# Side-chain substitutions in an antibody against a nitrogenase cofactor biosynthesis domain

The target was a bacterial dinitrogenase iron-molybdenum cofactor biosynthesis domain-containing protein, possibly only one domain of it. The binder was an antibody Fv, with each chain numbered sequentially.

Target sequence: MKIVIISKAEYVAPRFDLATEVTIYSVISGRTKGEPRTVLLPGPSGDDLCGLILKEDANMIVCGGIEEEHYQYLVWKKIKVVDRVIGKTADVLSLALAGNLQAGAIVRGEVDGGSEK

Starting heavy and light chains: VH: EVQLVESGGDLVKPGGSLKLSCAASGFTVSKYRMSWVRQTPDKRLEWVATIDPRIPSIYYPDTVKGRFTISRDNAKNTLYLQMSSLKSEDTAMYYCTRAKLNFGPQPSQMDYWGQGTSVTVSS VL: NIMMTQSPSSLAVSAGEKVTMNCKSSQSLFASYLGKNRLAWYQQKPGQSPKLLIYWASTRASGVPDRFTGSGSGTDFTLTISSVQTEDLAVYYCHQWSSSSQETFGGGTKLEIK

The two are predicted to dock like this:
Amino acid sequence: MKIVIISKAEYVAPRFDLATEVTIYSVISGRTKGEPRTVLLPGPSGDDLCGLILKEDANMIVCGGIEEEHYQYLVWKKIKVVDRVIGKTADVLSLALAGNLQAGAIVRGEVDGGSEK
Amino acid sequence: EVQLVESGGDLVKPGGSLKLSCAASGFTVSKYRMSWVRQTPDKRLEWVATIDPRIPSIYYPDTVKGRFTISRDNAKNTLYLQMSSLKSEDTAMYYCTRAKLNFGPQPSQMDYWGQGTSVTVSS
Amino acid sequence: NIMMTQSPSSLAVSAGEKVTMNCKSSQSLFASYLGKNRLAWYQQKPGQSPKLLIYWASTRASGVPDRFTGSGSGTDFTLTISSVQTEDLAVYYCHQWSSSSQETFGGGTKLEIK
């Protein structure tokens, strides 16, 4: 299973179409396997991101705002899209692995996982 | 039956304001990409505003950015175009349009247009 | 911004003749992830609103007769009417939506029937 987070440094990128970075996680039995892979795009392009997501055989993507054309394409290709997510990639990934990440989530660090004070 | 009915076009002076309405029936406005397209007296078509349903996100060309505002009222199933700081170049027939953004069989672009409402900006 | 140039600006033909009109964009309209071009054609008959004729460069909209054919890719596109009918008297516009923030129509091709 592959989870792709549309990222900007440590955070989920605010806009799918403006992002130039993705972080790709291989997941086996609810846990990440190996190190995540970061792929950089030469420039912002929602079209190129859709192509990359398909080329990587993603099962699920996590992103911020995404336009309807790209959303409907990815869904039509049987990719789960969790959009309108705000938060750090590490915290967002933890919720996704637990099956607890919902579209529109605003994700903050957990109390036991450490404070972002 | 899908219908789009524009209203609110008028004669206004330069610098004036006007709000156009587009009453929609036969579909839910908030589920579709909705646009305003204008036709100037020389018959050229110009895109002037779009609201994408998902985010939603709103787009304008530089020619109207900062002067025009697209919005919708989901309870009334109505699309709006608030126009301000009007110029003679804004004189046109204003059409409300719908686009279907589905990757099933035969997705469509601007598949329904209203009859238009006329705006004249003149001293 | 992407410029759209239509040619010819007008033409007149007899009913039953074949008509070809062209639309050129200043940049490619090809969406590689789809394998499709973001190009549509609209027909506007006298006194009427535009009607969608062709989308994705070559797909006919519902109810559009088989005599209308869209073709081309990238920057060069063609609308062909294989046997013009009197009801085809209209202005034909091409339209691109290469991005959500940039949509452009061509200047139109006026078709008259002799």

The site on the target was largely helical and rich in acids. Helices supplied D47, D48, C50, G51, E68 through Y73, and W76, while loops supplied I66, E67, D83 and R84. All structures and binding effects described here were predicted, and none was measured. Each round altered the running best, which was at first the starting design.

## Round 1

Carrying heavy L101A, heavy F103R and light Y33F, the predicted complex appeared about as stable as the starting design's, which remained the running best.

In CDR-H3, alanine lost the leucine's packing against target E68. Arginine only grazed target W76, where phenylalanine had lain against E69, Q72, Y73 and W76. In CDR-L1, light F33 still packed on target D47, C50 and Y73, but lost the H70 contact and, lacking a hydroxyl, the hydrogen bond to E69. The contacts did not explain why these losses were tolerated.

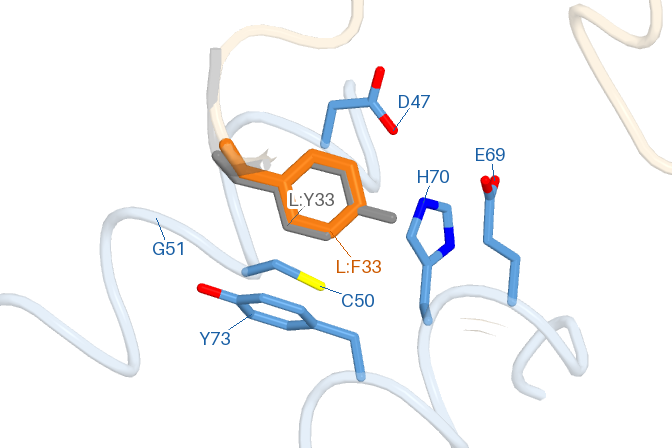
Light Y33F is shown with target D47, E69, H70 and Y73, with the old side chain gray, the new one orange and target residues blue. Only one of the repeated predictions is pictured each time, with dashes for its possible hydrogen bonds; a bond that most other predictions lack is treated as absent in the text.

## Round 2

With heavy S57R, light R38I and light S100T, the binder was predicted to hold the target far more loosely, and the variant was dropped.

It could not be placed reliably on the target. Previously, light R38 in CDR-L1 had formed salt bridges with target D47 and E69, light S100 in CDR-L3 had hydrogen-bonded to E67, and heavy S57 in CDR-H2 had brushed R15 and E67. Losing a positive charge between acids was a plausible cause, though this round did not isolate it.

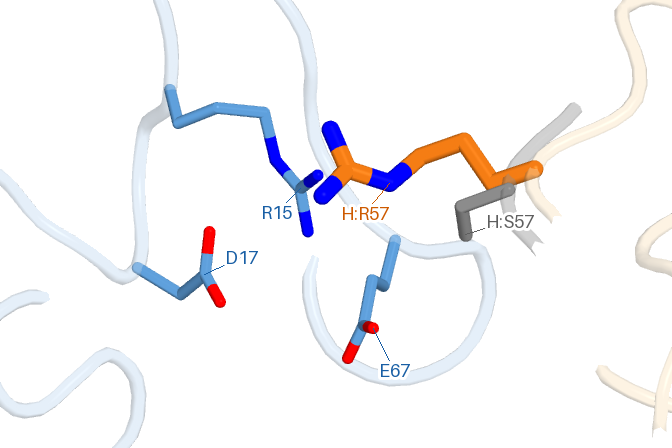
Heavy S57R is shown with target R15, D17 and E67, the variant laid onto the earlier pose.

## Round 3

The predicted affinity of heavy P53S came out ahead, and this variant became the running best.

The CDR-H2 proline had packed against target E68, whereas serine lay only lightly against E68 and Q72. Heavy D52 also lost its packing on target E67 and its hydrogen bond to the E68 backbone, and heavy R54 left target I66. These contacts did not account for the gain. Removing proline's ring may have let the loop settle more comfortably.

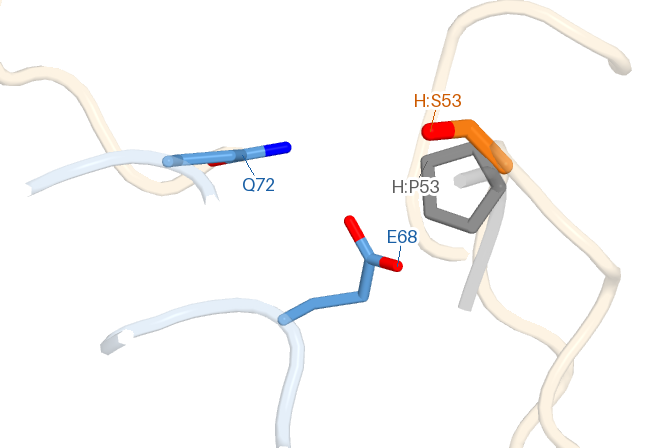
Heavy P53S is shown with target E68 and Q72, the old binder laid onto the new pose.

## Round 4

Carrying heavy P56I, the modelled complex appeared about as stable as the running best, and the substitution was not kept.

Neither residue at this CDR-H2 position made lasting contact with the target, which fitted the neutral result.

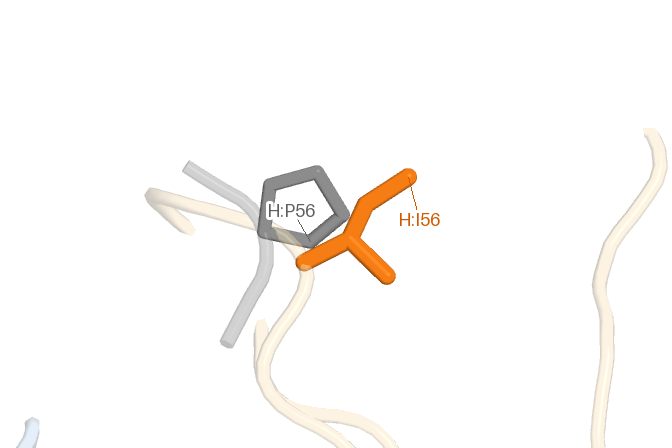
Heavy P56I is shown with no target residue close enough to be drawn.

## Round 5

Once heavy F103W, light S99N and light S100Y were introduced, predicted binding became far looser, and the set was discarded.

Tryptophan only skimmed target Q72 and W76, where phenylalanine had packed against Q72, Y73 and W76. In CDR-L3, light N99 lost a faint contact with target E67, and light Y100 traded the serine's hydrogen bond to E67 for packing on D17 and E67. Each new side chain was larger, so crowding may have contributed.

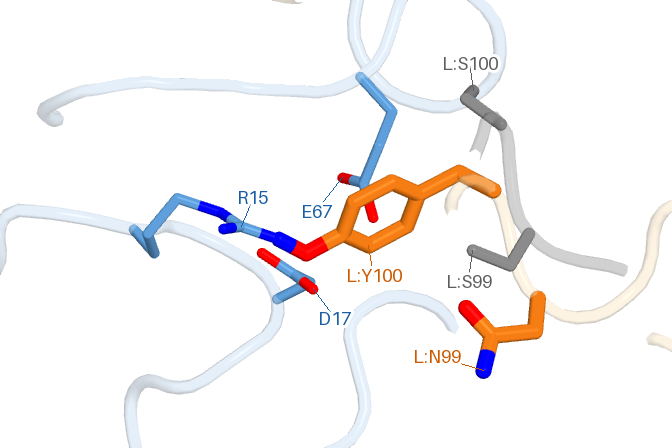
Light S100Y and S99N are shown with target R15, D17 and E67.

## Round 6

The computed affinity of the light Y33R, R38V and S100H variant came out far behind, leaving the running best unchanged.

No dependable binding arrangement emerged. The substitutions removed the ring that had rested on target D47, C50, H70 and Y73, the charge paired with D47 and E69, and the hydroxyl bonded to E67. An arginine at light 33 evidently could not offset these combined changes.

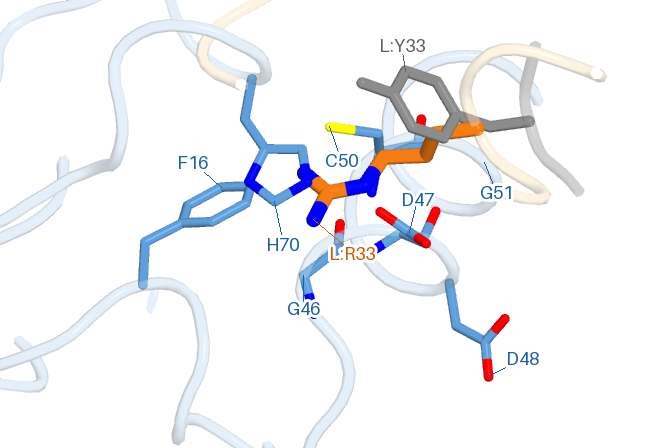
Light Y33R is shown with target D47, D48, C50 and H70, the variant laid onto the earlier pose.

## Round 7

Carrying light L34M, R38K and S100N, the predicted complex appeared less stable than the running best, which stayed in place.

Much of the chemistry survived. Methionine packed on target Y73 as leucine had, lysine kept the salt bridges to D47 and E69, and asparagine hydrogen-bonded to E67 while also packing on it. However, light Y33 lost target H70, and the acidic heavy D52 came close to target E67. That repulsion may have contributed, but no single substitution could be blamed.

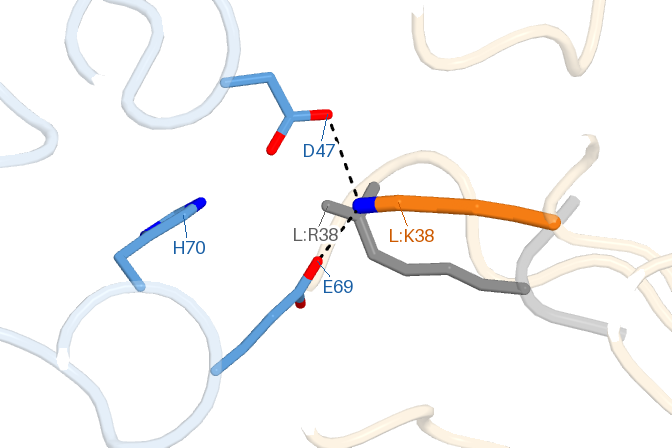
Light R38K is shown with target D47, E69 and H70.

## Round 8

With heavy D52S, light F30L and light Y33A, the binder was expected to bind far more loosely, and none was retained.

Its position on the target became uncertain. Heavy D52 had packed on target E68, and light F30 in CDR-L1 had only grazed D47. Light Y33 had made the broadest contact, so trimming its ring to a methyl group was the likeliest cause, although not a proven one.

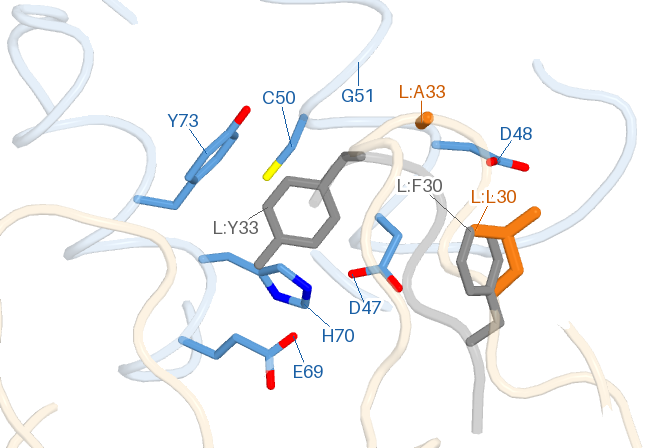
Light Y33A and F30L are shown with target D47, D48, C50, H70 and Y73.

## Round 9

The predicted affinity of the heavy L101N, light S32V and light Y33S variant fell far behind, and it was set aside.

Light S33 hydrogen-bonded to the backbone of target D47, but gave up the tyrosine's packing and its bond to E69. Light V32 lost a slight contact with target D48, and heavy N101 brushed only E68, where leucine had also grazed E69 and Q72. Hydrogen bonds gained by heavy D52 and Y59, to the target E68 backbone and E67 respectively, did not compensate. A hydroxyl seemed a poor replacement for a ring at light 33.

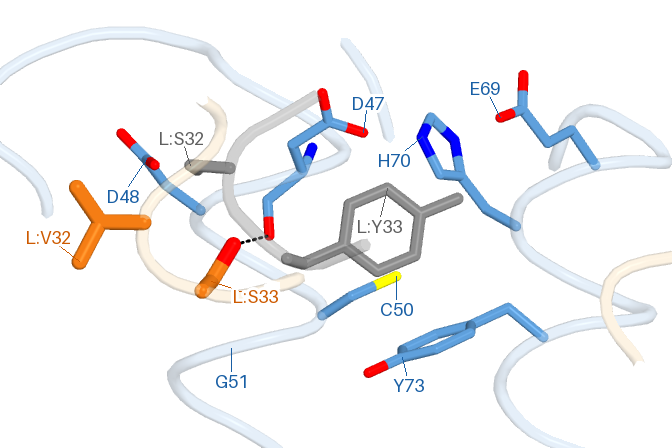
Light Y33S and S32V are shown with target D47, D48, C50, E69 and Y73.

## Round 10

Carrying light R38Q alone, the modelled complex appeared far less stable than the running best, so arginine stayed.

The variant had no trustworthy placement on the target. Glutamine can donate hydrogen bonds but is shorter and uncharged, so it cannot reproduce the salt bridges to target D47 and E69. This isolated change suggested that the interface depended on that pairing.

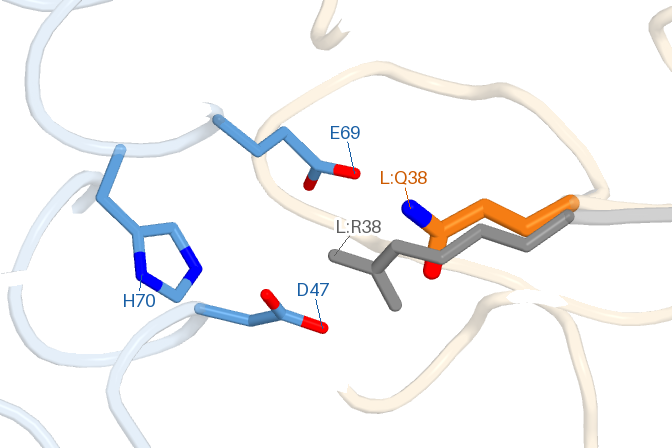
Light R38Q is shown with target D47, E69 and H70, the variant laid onto the earlier pose.

## Round 11

Once light R38Y was made, the binder was predicted to bind far more loosely, and this substitution was also rejected.

Again the binding geometry was unresolved. Tyrosine offered bulk and a hydroxyl but no positive charge for target D47 and E69, which strengthened the inference that charge mattered here.

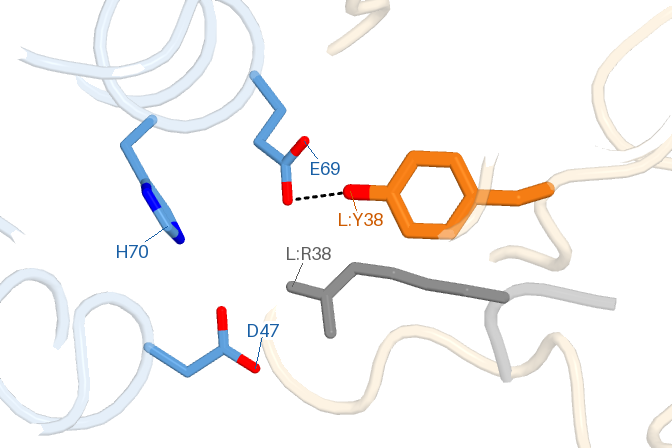
Light R38Y is shown with target D47, E69 and H70.

## Round 12

The expected affinity of the heavy G104S, light R38A and light S100V variant came out far behind, and the running best stood.

No convincing complex was obtained. Heavy G104 in CDR-H3 had only skimmed target W76, and valine at light 100 lacked the hydroxyl that had bonded to target E67. Given the preceding rounds, losing light R38 could alone have explained the result.

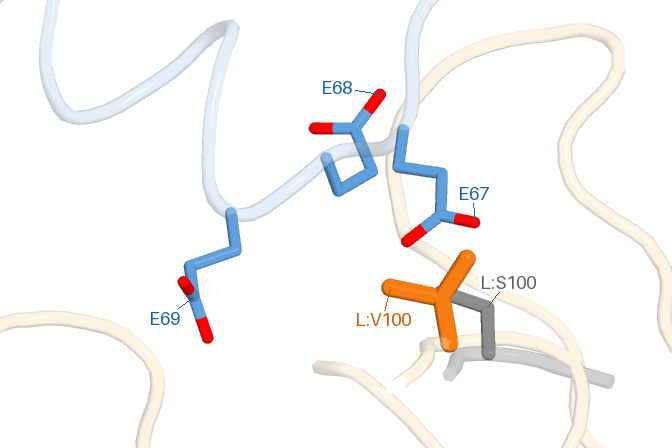
Light S100V is shown with target E67, E68 and E69, the variant laid onto the earlier pose.

## Round 13

Carrying heavy R54N, the computed complex appeared less stable than the running best, and the substitution was dropped.

The CDR-H2 arginine had formed salt bridges with target E68 and D83 and packed on Y71, despite lying near the positive R84. Asparagine kept the Y71 contact and hydrogen-bonded to E68 through its backbone. Heavy I55 gained packing on target E68 and Y71, and heavy P56 on R84, but these additions apparently did not repay the lost charge pairing.

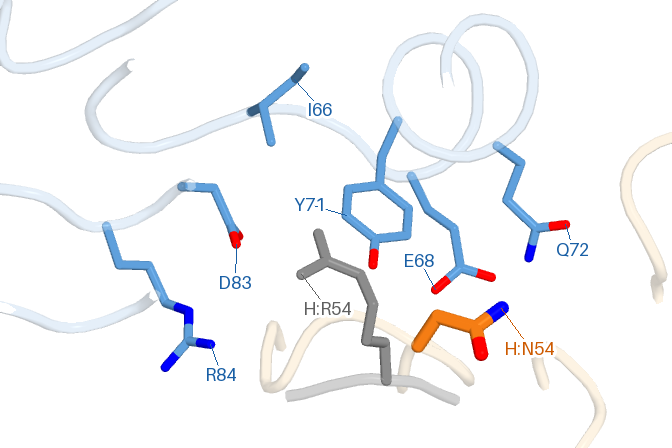
Heavy R54N is shown with target E68, Y71, D83 and R84.

## Round 14

With heavy L101I, light T59S and light S100G, the binder was predicted to bind more tightly, and all were carried into the new running best.

Isoleucine packed against target E68 and E69, which leucine had only brushed; branching nearer the backbone may have suited these glutamates' nonpolar stems. Light G100 gave up the hydrogen bond to target E67, so that bond was evidently dispensable in this combination. Light 59, in CDR-L2, had no persistent target contact before or after. The gain belonged to the set as a whole.

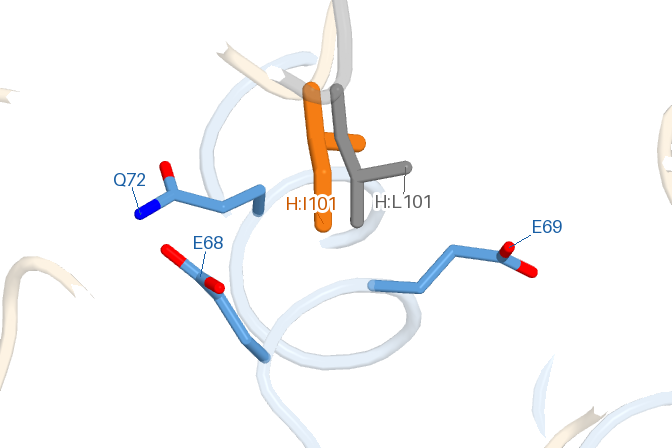
Heavy L101I is shown with target E68, E69 and Q72.

## Round 15

The predicted affinity of the heavy D52S, R54T and F103G variant came out behind, and the running best was kept.

Serine still packed on target E68 while removing a clash of negative charges. Threonine hydrogen-bonded to target E68 and Q72 and packed on E68 and Y71, but lost the D83 salt bridge. Glycine gave up the ring's packing on target E69, Q72, Y73 and W76, and heavy I101 lost its packing too. The losses seemingly outweighed the new polar contacts.

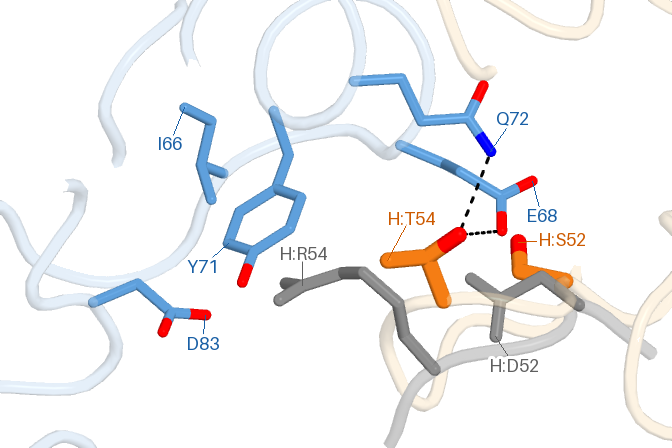
Heavy R54T and D52S are shown with target E68, Y71, Q72 and D83.

## Round 16

Carrying heavy I55G, P56I and S57N, the predicted complex appeared more stable, and it became the running best.

Packing against target R84 passed from heavy 55 to the new isoleucine at heavy 56. Heavy N57 hydrogen-bonded to the backbone of target I66, where serine had made no steady contact, and light W97 gained a hydrogen bond to target E69. Since P56I alone had been neutral in an earlier background, the flexible glycine may have helped reposition the loop, though individual contributions were not separated.

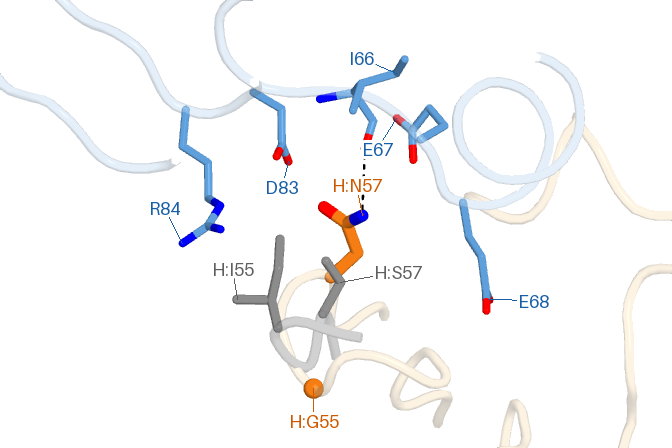
Heavy S57N and I55G are shown with target I66, E67, E68 and R84.

## The resulting design

The best design overall combined heavy P53S, I55G, P56I, S57N and L101I with light T59S and S100G. Its predicted binding was far better than the starting design's, and its interface was modelled with confidence.

Final heavy and light chains: VH: EVQLVESGGDLVKPGGSLKLSCAASGFTVSKYRMSWVRQTPDKRLEWVATIDSRGINIYYPDTVKGRFTISRDNAKNTLYLQMSSLKSEDTAMYYCTRAKINFGPQPSQMDYWGQGTSVTVSS VL: NIMMTQSPSSLAVSAGEKVTMNCKSSQSLFASYLGKNRLAWYQQKPGQSPKLLIYWASSRASGVPDRFTGSGSGTDFTLTISSVQTEDLAVYYCHQWSSGSQETFGGGTKLEIK

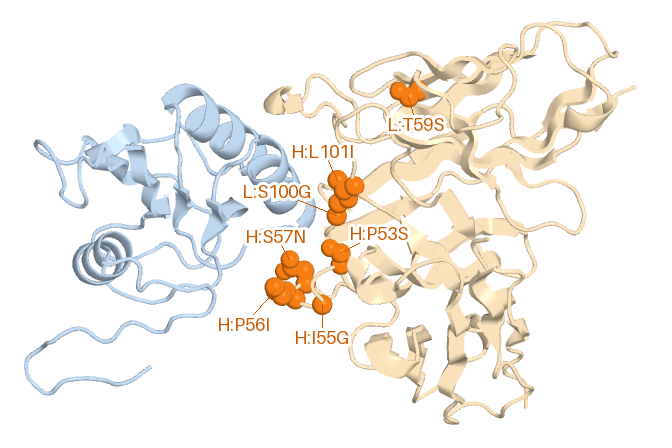
The whole final complex is shown with the target pale blue, the binder pale orange and side chains differing from the start as orange spheres.

## What the target wanted

The predictions most clearly favored a positive charge at light 38, facing target D47 and E69. Arginine served best, lysine preserved the salt bridges, and every variant with a neutral residue there fared far worse. They also favored an aromatic ring at light 33 against target D47, C50 and Y73, although that position was changed only in combinations. Heavy F103 covered target Q72, Y73 and W76, but one variant lost it without a net penalty.

On the heavy chain, the predictions favored arginine at 54, reaching target D83, and serine at 53, which in the final model hydrogen-bonded to target E68 and Q72. Heavy R33 also paired with target E68 there, while heavy Y59 and light W97 bonded to target E67 and E69, respectively; these binder positions went untested. Heavy G55, I56 and N57 were favored as a group, as was heavy I101 with light S59 and G100.

The changes to avoid, by these predictions, were neutralizing light 38 or heavy 54 and removing the ring at light 33. Enlarging light 100 also accompanied only poorer outcomes, though always alongside other substitutions.